# Nanobody substitutions against a Bacteroidales IS200-like protein

The target is a transposase IS200-like domain-containing protein from Bacteroidales.

Target sequence: MEEKHYTQRKTPRAYFHNYDAGNYFITICTAFKKHYFGEIYHDKMTLSPIGEYCKMQWEQLTAHYPYATVPLFVVMPNHVHAIVCVEKEKNKARYRPTLGIVVGGIKREVSMFARHHGFDFGWQARYHDHIIRNSEDCNRVAEYIENNVARWQQDCFYG

Starting nanobody, numbered sequentially along the chain: QWQLVESGGGLVQAGGSLRLSCTASGRTISSYYMGWYRQTAGNEREWVAFISTGGRTFYADSVKGRFTISRDNAKNTVYLQMNSLKPEDTAVYYCARIEQTRGIRGLRQYWGQGTPVTVSS

This is the structural model for those sequences.
């Protein structure tokens, strides 16, 4: 492991694979926008225990939901942004319900971790999603995610 | 008043072991999550391990199976046993106390001064 910085060639266009697959930009936020996931100082994120567990859940998402991939995400002090790609299943083609299952599962895992370890924690109800319809839209969303930590003080979730 | 003091760092050959200690003064650690982080020059502080009030542990993938965090609430001390050390484990290691707050922060982290660890090849 020679290079420790973000080691990816994950251009957003490369991950916008298939309009039939259901590609989503999602946002989930903590209750009352509390900084349960950590803090940003000098454009660098330091994750809390809950934040670290949340990050691991997004990194391992496909292991739990083989039909879903996450080419890009960020854990901010009080919210998460992610690009989630849900591949079409032969039965029913229900991308929206499948997305809700994935997001709900992650939210549940993080909440269970917090409870198990004695932390007060909560999510805002629901989540926000935006259907990514083309490569230009994907690039715009990806750039936003990639710069979210650096632009934290200008973010609408800033507190 | 309330302080965290790390000790046990030093120079060790690759493959060797070290045990770090973090002793709190003032208040007890019994009601707090405790953790270890590490930092190399010019880089962000990297999480290593957490231990809950009840003794449940959680590790970074890079150290899982090699490092063990433990606590002795009677001695007000947290330990990090580091086995099978590699040169990439070279860093300043920091003990952290994690505290729930009722404000916007949700959680706060309080740091010790750090103890340097060097793993030679």
């Amino acid at each position: 492991m020679e290079e420790k910085h973000y080691t990816q060639r994950k251009t957003p266009r490369a991950y916008f694979h298939n309009y039939d697959a259901g590609n989503y930009f999602i946002t989930i936020c903590t209750a009352f926008k509390k900084h349960y996931f950590g803090e940003i100082y000098h454009d660098k994120m330091t994750l809390s225990p809950i934040g670290e567990y949340c990050k691991m859940q997004w990194e391992q998402l496909t292991a739990h939901y083989p039909y879903a991939t996450v080419p890009l995400f960020v854990v901010m002090p009080n919210h998460v942004h992610a690009i989630v790609c849900v591949e079409k299943e032969k039965n029913k083609a229900r991308y929206r319900p499948t997305l809700g299952i994935v997001v709900g599962g992650i939210k549940r895992e993080v909440s269970m971790f917090a409870r198990h370890h004695g932390f007060d924690f909560g999510w805002q109800a629901r989540y926000h999603d935006h259907i990514i319809r083309n490569s230009e839209d994907c690039n715009r969303v990806a750039e936003y995610i990639e710069n979210n930590v650096a632009r934290w003080q200008q973010d609408c979730f800033y507190g | 008043q309330w302080q965290l003091v790390e000790s046990g760092g030093g120079l060790v050959q690759a493959g060797g072991s070290l045990r770090l200690s973090c002793t709190a003064s003032g208040r007890t650690i019994s009601s707090y999550y405790m953790g270890w982080y590490r930092q190399t020059a010019g880089n962000e502080r990297e999480w290593v391990a957490f231990i809950s009030t009840g003794g449940r542990t959680f590790y970074a993938d890079s150290v899982k199976g090699r490092f063990t965090i433990s606590r002795d609430n009677a001695k007000n001390t947290v330990y990090l046993q580091m086995n099978s050390l590699k040169p990439e484990d070279t860093a300043v290691y920091y003990c952290a106390r994690i505290e729930q707050t009722r404000g916007i922060r949700g959680l706060r982290q309080y740091w010790g001064q750090g103890t340097p660890v060097t793993v030679s090849s």

All structures, and all gains or losses in binding, are computed rather than measured.

## R56I/Q109F

How does predicted binding shift, if at all, with R56I/Q109F in the starting nanobody?

Result: It shifts upward, and this design becomes the reference, the best so far. In CDR2, I56 gives up arginine's hydrogen bond to target H116 but still lies against H116 and H117. In CDR3, glutamine 109 only grazes the target, whereas F109 rests on target E39, T46 and S48. The added packing may outweigh the loss of binder R105's salt bridge to target E39, though neither substitution is tested alone.

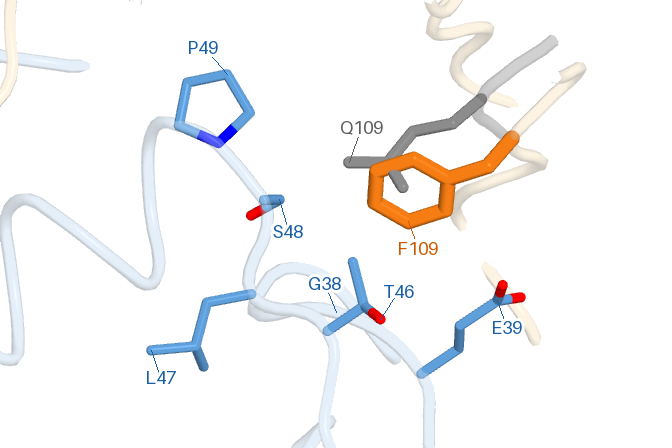
Q109F beside target E39, T46 and S48, with the old side chain gray, the new one orange and target residues blue. Throughout, dashed lines are the polar contacts of just the one model drawn; only those that persist from model to model count as bonds in the text.

## Y33T/Q100W

Is Y33T/Q100W predicted to give tighter, looser or unchanged binding?

Result: Far looser. In CDR1, the small T33 keeps target F119 but loses tyrosine's packing on P49 and H117 and its hydrogen bond to H117. Binder W100 reaches target Y36, S48 and I50 but forfeits glutamine's hydrogen bond to the D120 backbone. The new aromatic surface apparently cannot repay these losses.

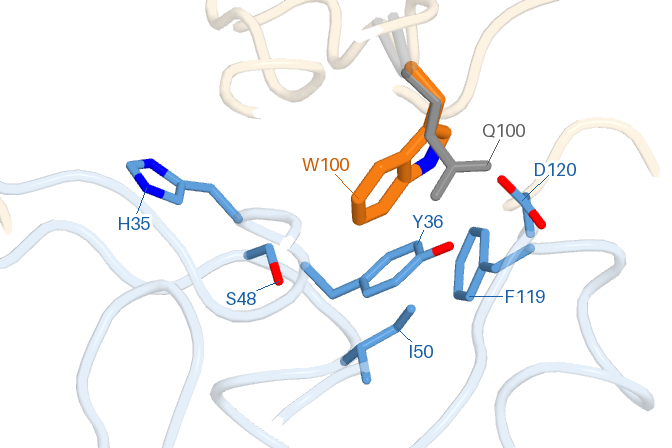
Q100W among target Y36, S48, I50, F119 and D120.

## I56L/Q100K

Which is expected to bind more tightly, I56L/Q100K or the reference?

Result: The reference. Binder L56 touches the same target histidines as isoleucine. Binder K100 stays against target F119 but leaves D120, bonding to the G118 backbone instead. Losing D120 is a plausible cost, although leucine's different branching could also matter.

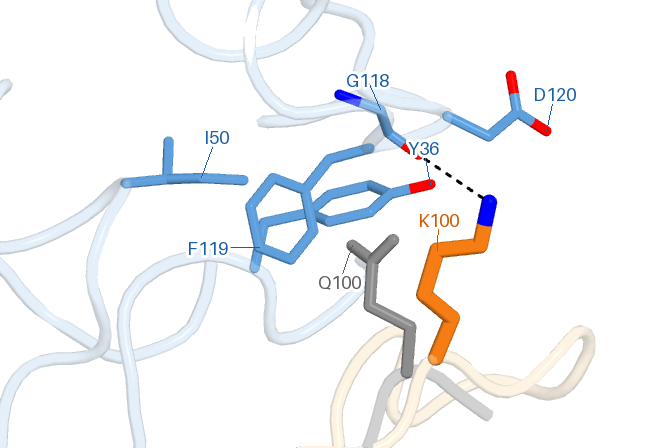
Q100K near target G118, F119 and D120.

## Y33K/R105P

Does Y33K/R105P undermine the reference's modelled hold on the target?

Result: No, it builds on it, and both substitutions carry forward. Binder K33 leaves target P49 and H117, lies along G118 and F119, and hydrogen-bonds to the G118 backbone. Binder P105 keeps the backbone-to-backbone bond with target H35 and adds packing there. Lysine's reach may suit the exposed backbone, while proline may stiffen CDR3 in a useful shape.

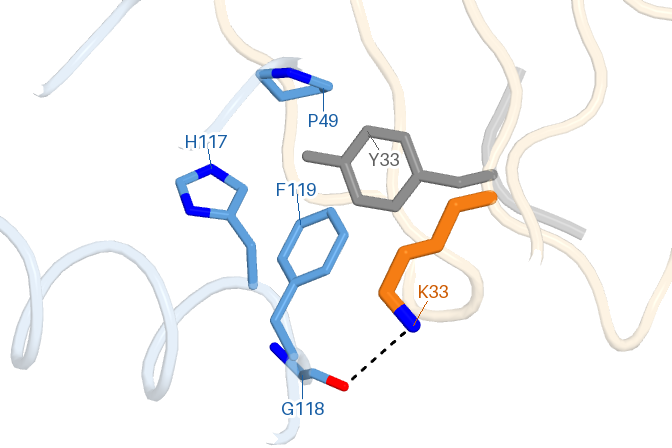
Y33K beside target P49, H117, G118 and F119.

## G106A/F109P

How does G106A/F109P fare against the new reference?

Result: It probably underperforms by a wide margin. No reliable binding arrangement emerges, so new contacts cannot be assigned. In the reference, binder G106 only brushes target K34, while F109 covers target G38, E39 and S48. Proline removes that aromatic surface, and both substitutions restrict the backbone, possibly distorting CDR3.

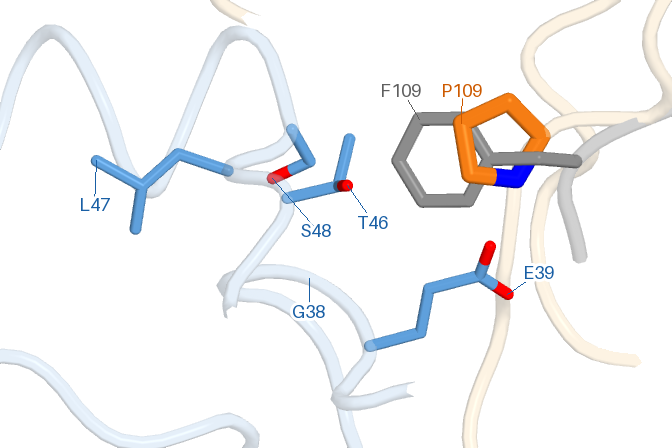
F109P laid onto the reference's pose, near target G38, E39 and S48.

## I98F/I104L

Which way, if either, does I98F/I104L move predicted binding?

Result: Upward, making this design the reference. Binder F98 sits on target P49 as isoleucine does, and an aromatic face often suits a proline ring. Binder L104 keeps the contact with target K34 and also reaches G159. Either substitution, or both, could improve the fit.

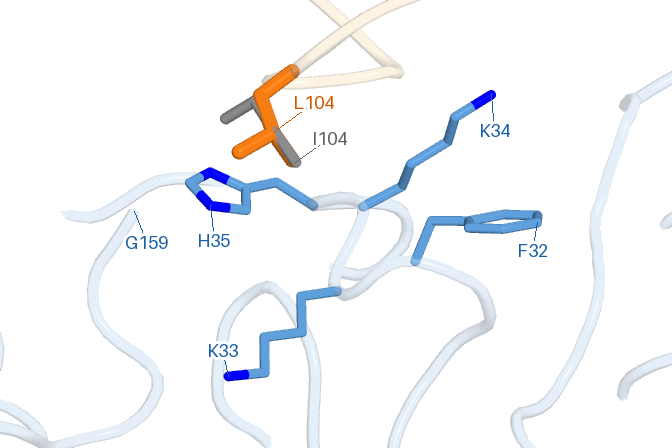
I104L near target K34, H35 and G159.

## K33H/F98L

What is the computed verdict on K33H/F98L: tighter, looser or the same?

Result: Looser. Binder H33 preserves lysine's contacts with target G118 and F119, and binder L98 touches F119 as well as P49. Elsewhere, binder L104 loses target G159 and binder L107 loses target F119. Those shifts, or the missing ring at position 98, may explain the decline.

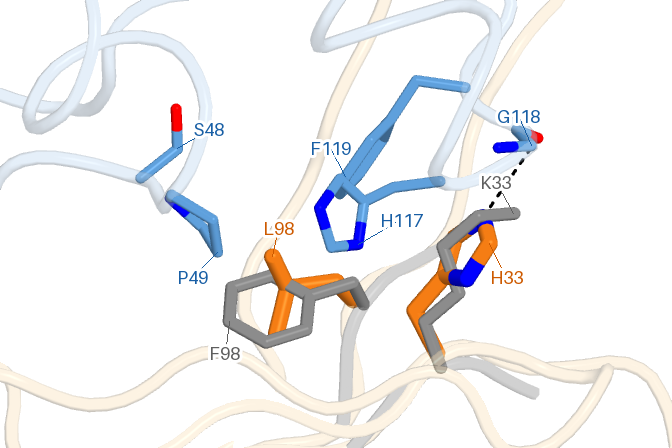
K33H/F98L with target P49, G118 and F119.

## Q100I/P105L

Between Q100I/P105L and the reference, which has the stronger predicted binding?

Result: The reference, by far. The design cannot be placed on the target with confidence. Isoleucine lacks the amide with which binder Q100 bonds to the target D120 backbone, and leucine removes proline's constraint beside target H35. Either loss could contribute.

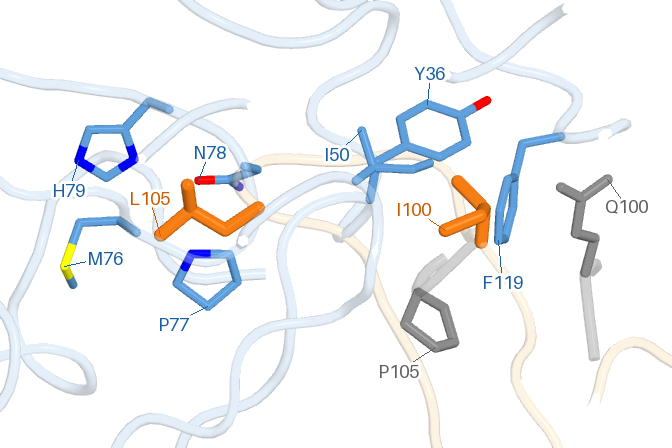
Q100I/P105L laid onto the reference's pose, with target Y36, I50 and F119.

## K33F/F98Y

Does K33F/F98Y erode what the reference does well?

Result: Yes, predicted binding falls sharply. Binder F33 touches target F119, but its ring cannot hydrogen-bond to G118. Binder Y98 spreads from target P49 onto S48 and F119, while binder L107 loses F119. The missing polar anchor and crowding around F119 are possible causes.

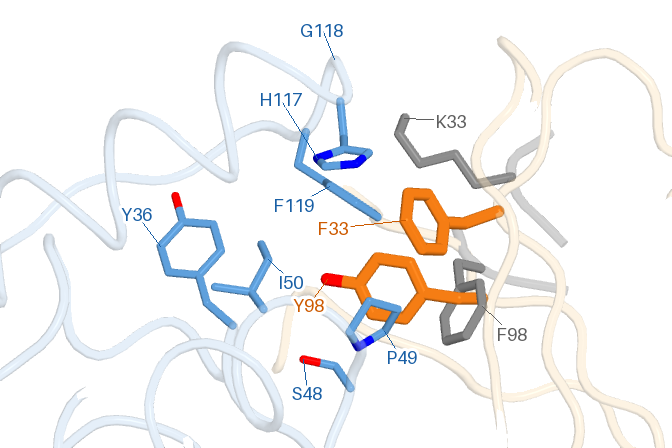
K33F/F98Y among target S48, P49, G118 and F119.

## F58Y/F98D

How does F58Y/F98D measure up to the reference?

Result: It probably does far worse, and its placement is uncertain. In the reference, binder F58 meets a hydrophobic patch of target Y53, M56 and F113, while binder F98 covers target P49. Burying a hydroxyl at the first site or a charge at the second is likely to be costly.

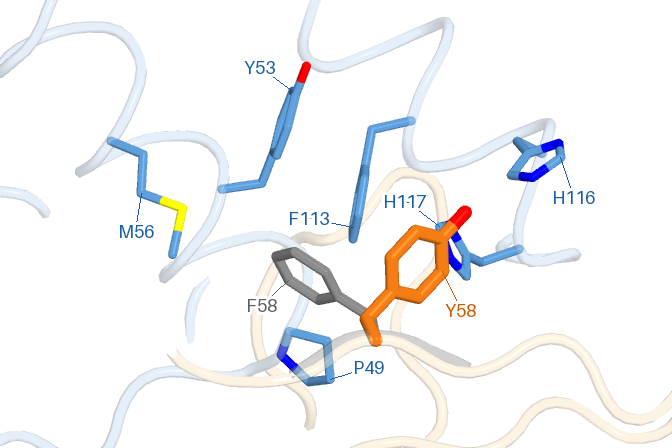
F58Y laid onto the reference's pose, beside target Y53, M56 and F113.

## K33H/F58I

Does predicted binding shift with K33H/F58I, and in which direction?

Result: It shifts steeply downward, leaving no trustworthy model of the complex. Because binder H33 can keep lysine's contacts, as in K33H/F98L, suspicion falls on I58, which may be too small to span target Y53, M56 and F113.

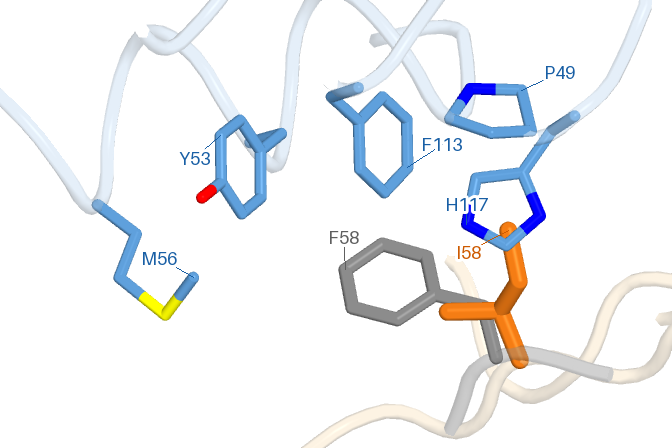
F58I near target Y53, M56 and F113.

## F50V/F58Y

Tighter, looser or the same: what is expected of F50V/F58Y?

Result: Much looser. Binder V50 retains target P49 but falls short of H117 and F119. Binder Y58 keeps target Y53 and F113 but trades M56 for H117. Together the substitutions seem to thin CDR2's hydrophobic packing.

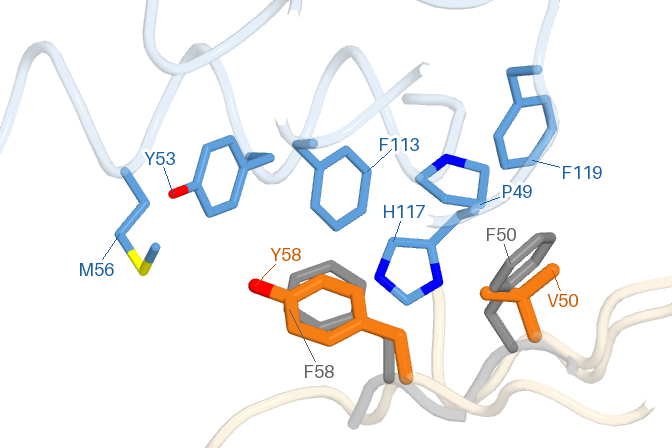
F50V/F58Y with target P49, Y53, M56, F113, H117 and F119.

## K33H/P105R

Which is modelled as the tighter binder, K33H/P105R or the reference?

Result: The reference, by a large margin. Binder H33 adds a hydrogen bond to the target H117 backbone, and binder R105 adds one to target H35. However, binder L104 loses target K34 and G159. Proline may help position its neighbour, a role that extra hydrogen bonds would not replace.

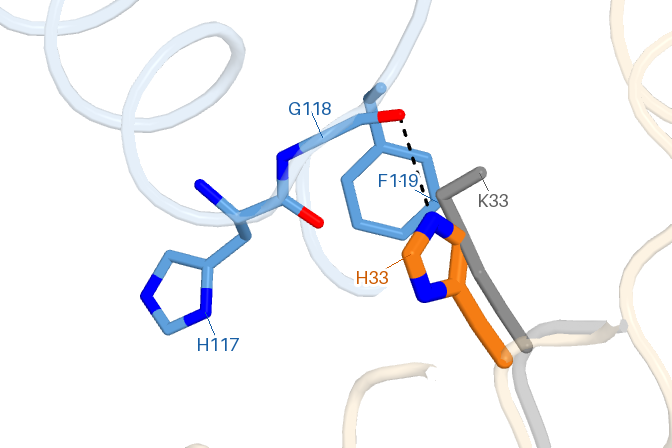
K33H beside target H117, G118 and F119.

## K33H/I56K

Does K33H/I56K weaken the reference's predicted binding?

Result: No, it roughly keeps pace, and the reference stays. Binder H33 bonds to the backbone of target H117 as well as G118. Binder K56 exchanges packing on target H117 for hydrogen bonds to H116. Histidine thus looks tolerable at position 33, which points to its partner substitutions in the earlier declines, unless K56 is compensating here.

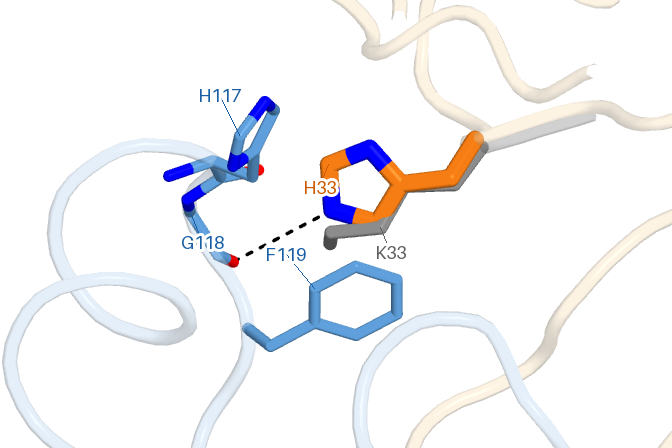
K33H with target H117, G118 and F119.

## P105L/L107V

How does P105L/L107V perform relative to the reference?

Result: It probably falls far behind. Binder L105 still touches target H35 but loses proline's backbone bond to it, and binder L104 and V107 bond there instead. V107 also leaves target Y36 and F119 for S48. This suggests that CDR3 rearranges at the expense of its packing against those aromatic rings.

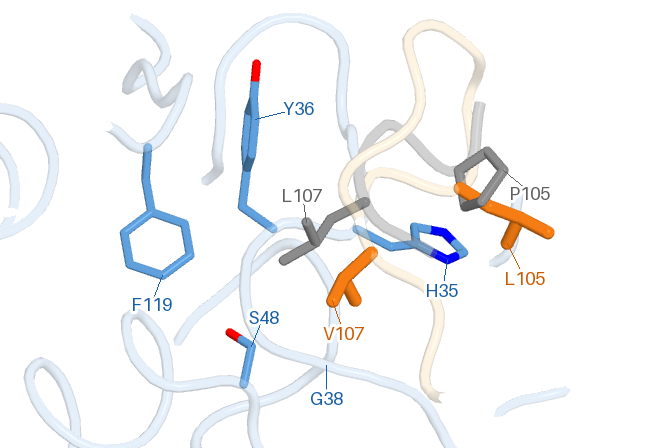
P105L/L107V among target H35, Y36, S48 and F119.

## F50W/L107Y

Does F50W/L107Y make computed binding tighter, looser or no different?

Result: Far looser. Binder W50 keeps target P49 and F119 but loses H117. Binder Y107 retains leucine's partners and bonds to the target D120 backbone, while binder Q100 moves to D120's side chain and loses F119. The larger rings may crowd an already close fit.

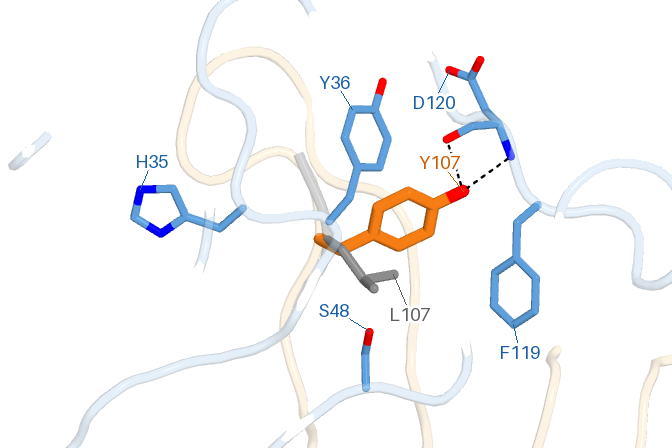
L107Y near target Y36, F119 and D120.

## What this target wants from a binder

The best design carries Y33K/R56I/I98F/I104L/R105P/Q109F. It is predicted to bind far better than the starting nanobody, with a confidently modelled interface.

Final sequence: QWQLVESGGGLVQAGGSLRLSCTASGRTISSYKMGWYRQTAGNEREWVAFISTGGITFYADSVKGRFTISRDNAKNTVYLQMNSLKPEDTAVYYCARFEQTRGLPGLRFYWGQGTPVTVSS

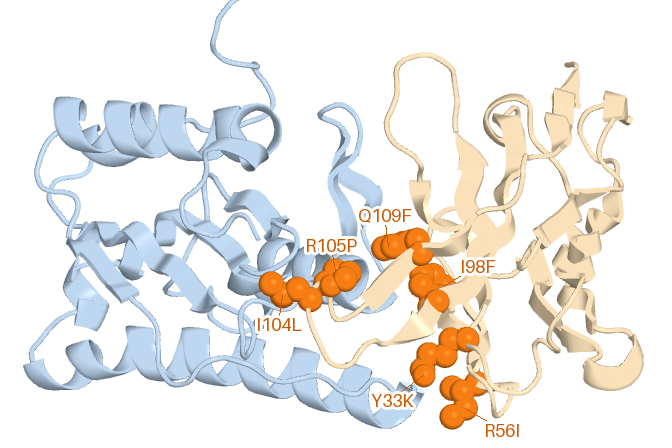
The final complex, with the target pale blue, the binder pale orange and substituted side chains as orange spheres.

The predictions favor phenylalanine at four binder positions: 50 against target P49, H117 and F119; 58 against Y53, M56 and F113; 98 against P49; and 109 against G38, E39 and S48. Leucines suit binder position 104, beside target K34 and G159, and position 107, beside target Y36 and F119. Binder framework residues Y37, E44, W47 and W111 also contact the target but are never varied.

Around this packing, the predictions favor hydrogen bonds to the target's loop backbone: binder K33 to G118, Q100 to D120, and the P105 backbone to H35. Position 56 appears more permissive, accepting isoleucine or, alongside H33, lysine.

Designs fare worse when they resize the rings at 50, 58 or 98, make those at 58 or 98 polar, replace Q100, P105 or L107, or constrain CDR3 with G106A/F109P. Since every design changes two residues, each single-position preference remains an inference.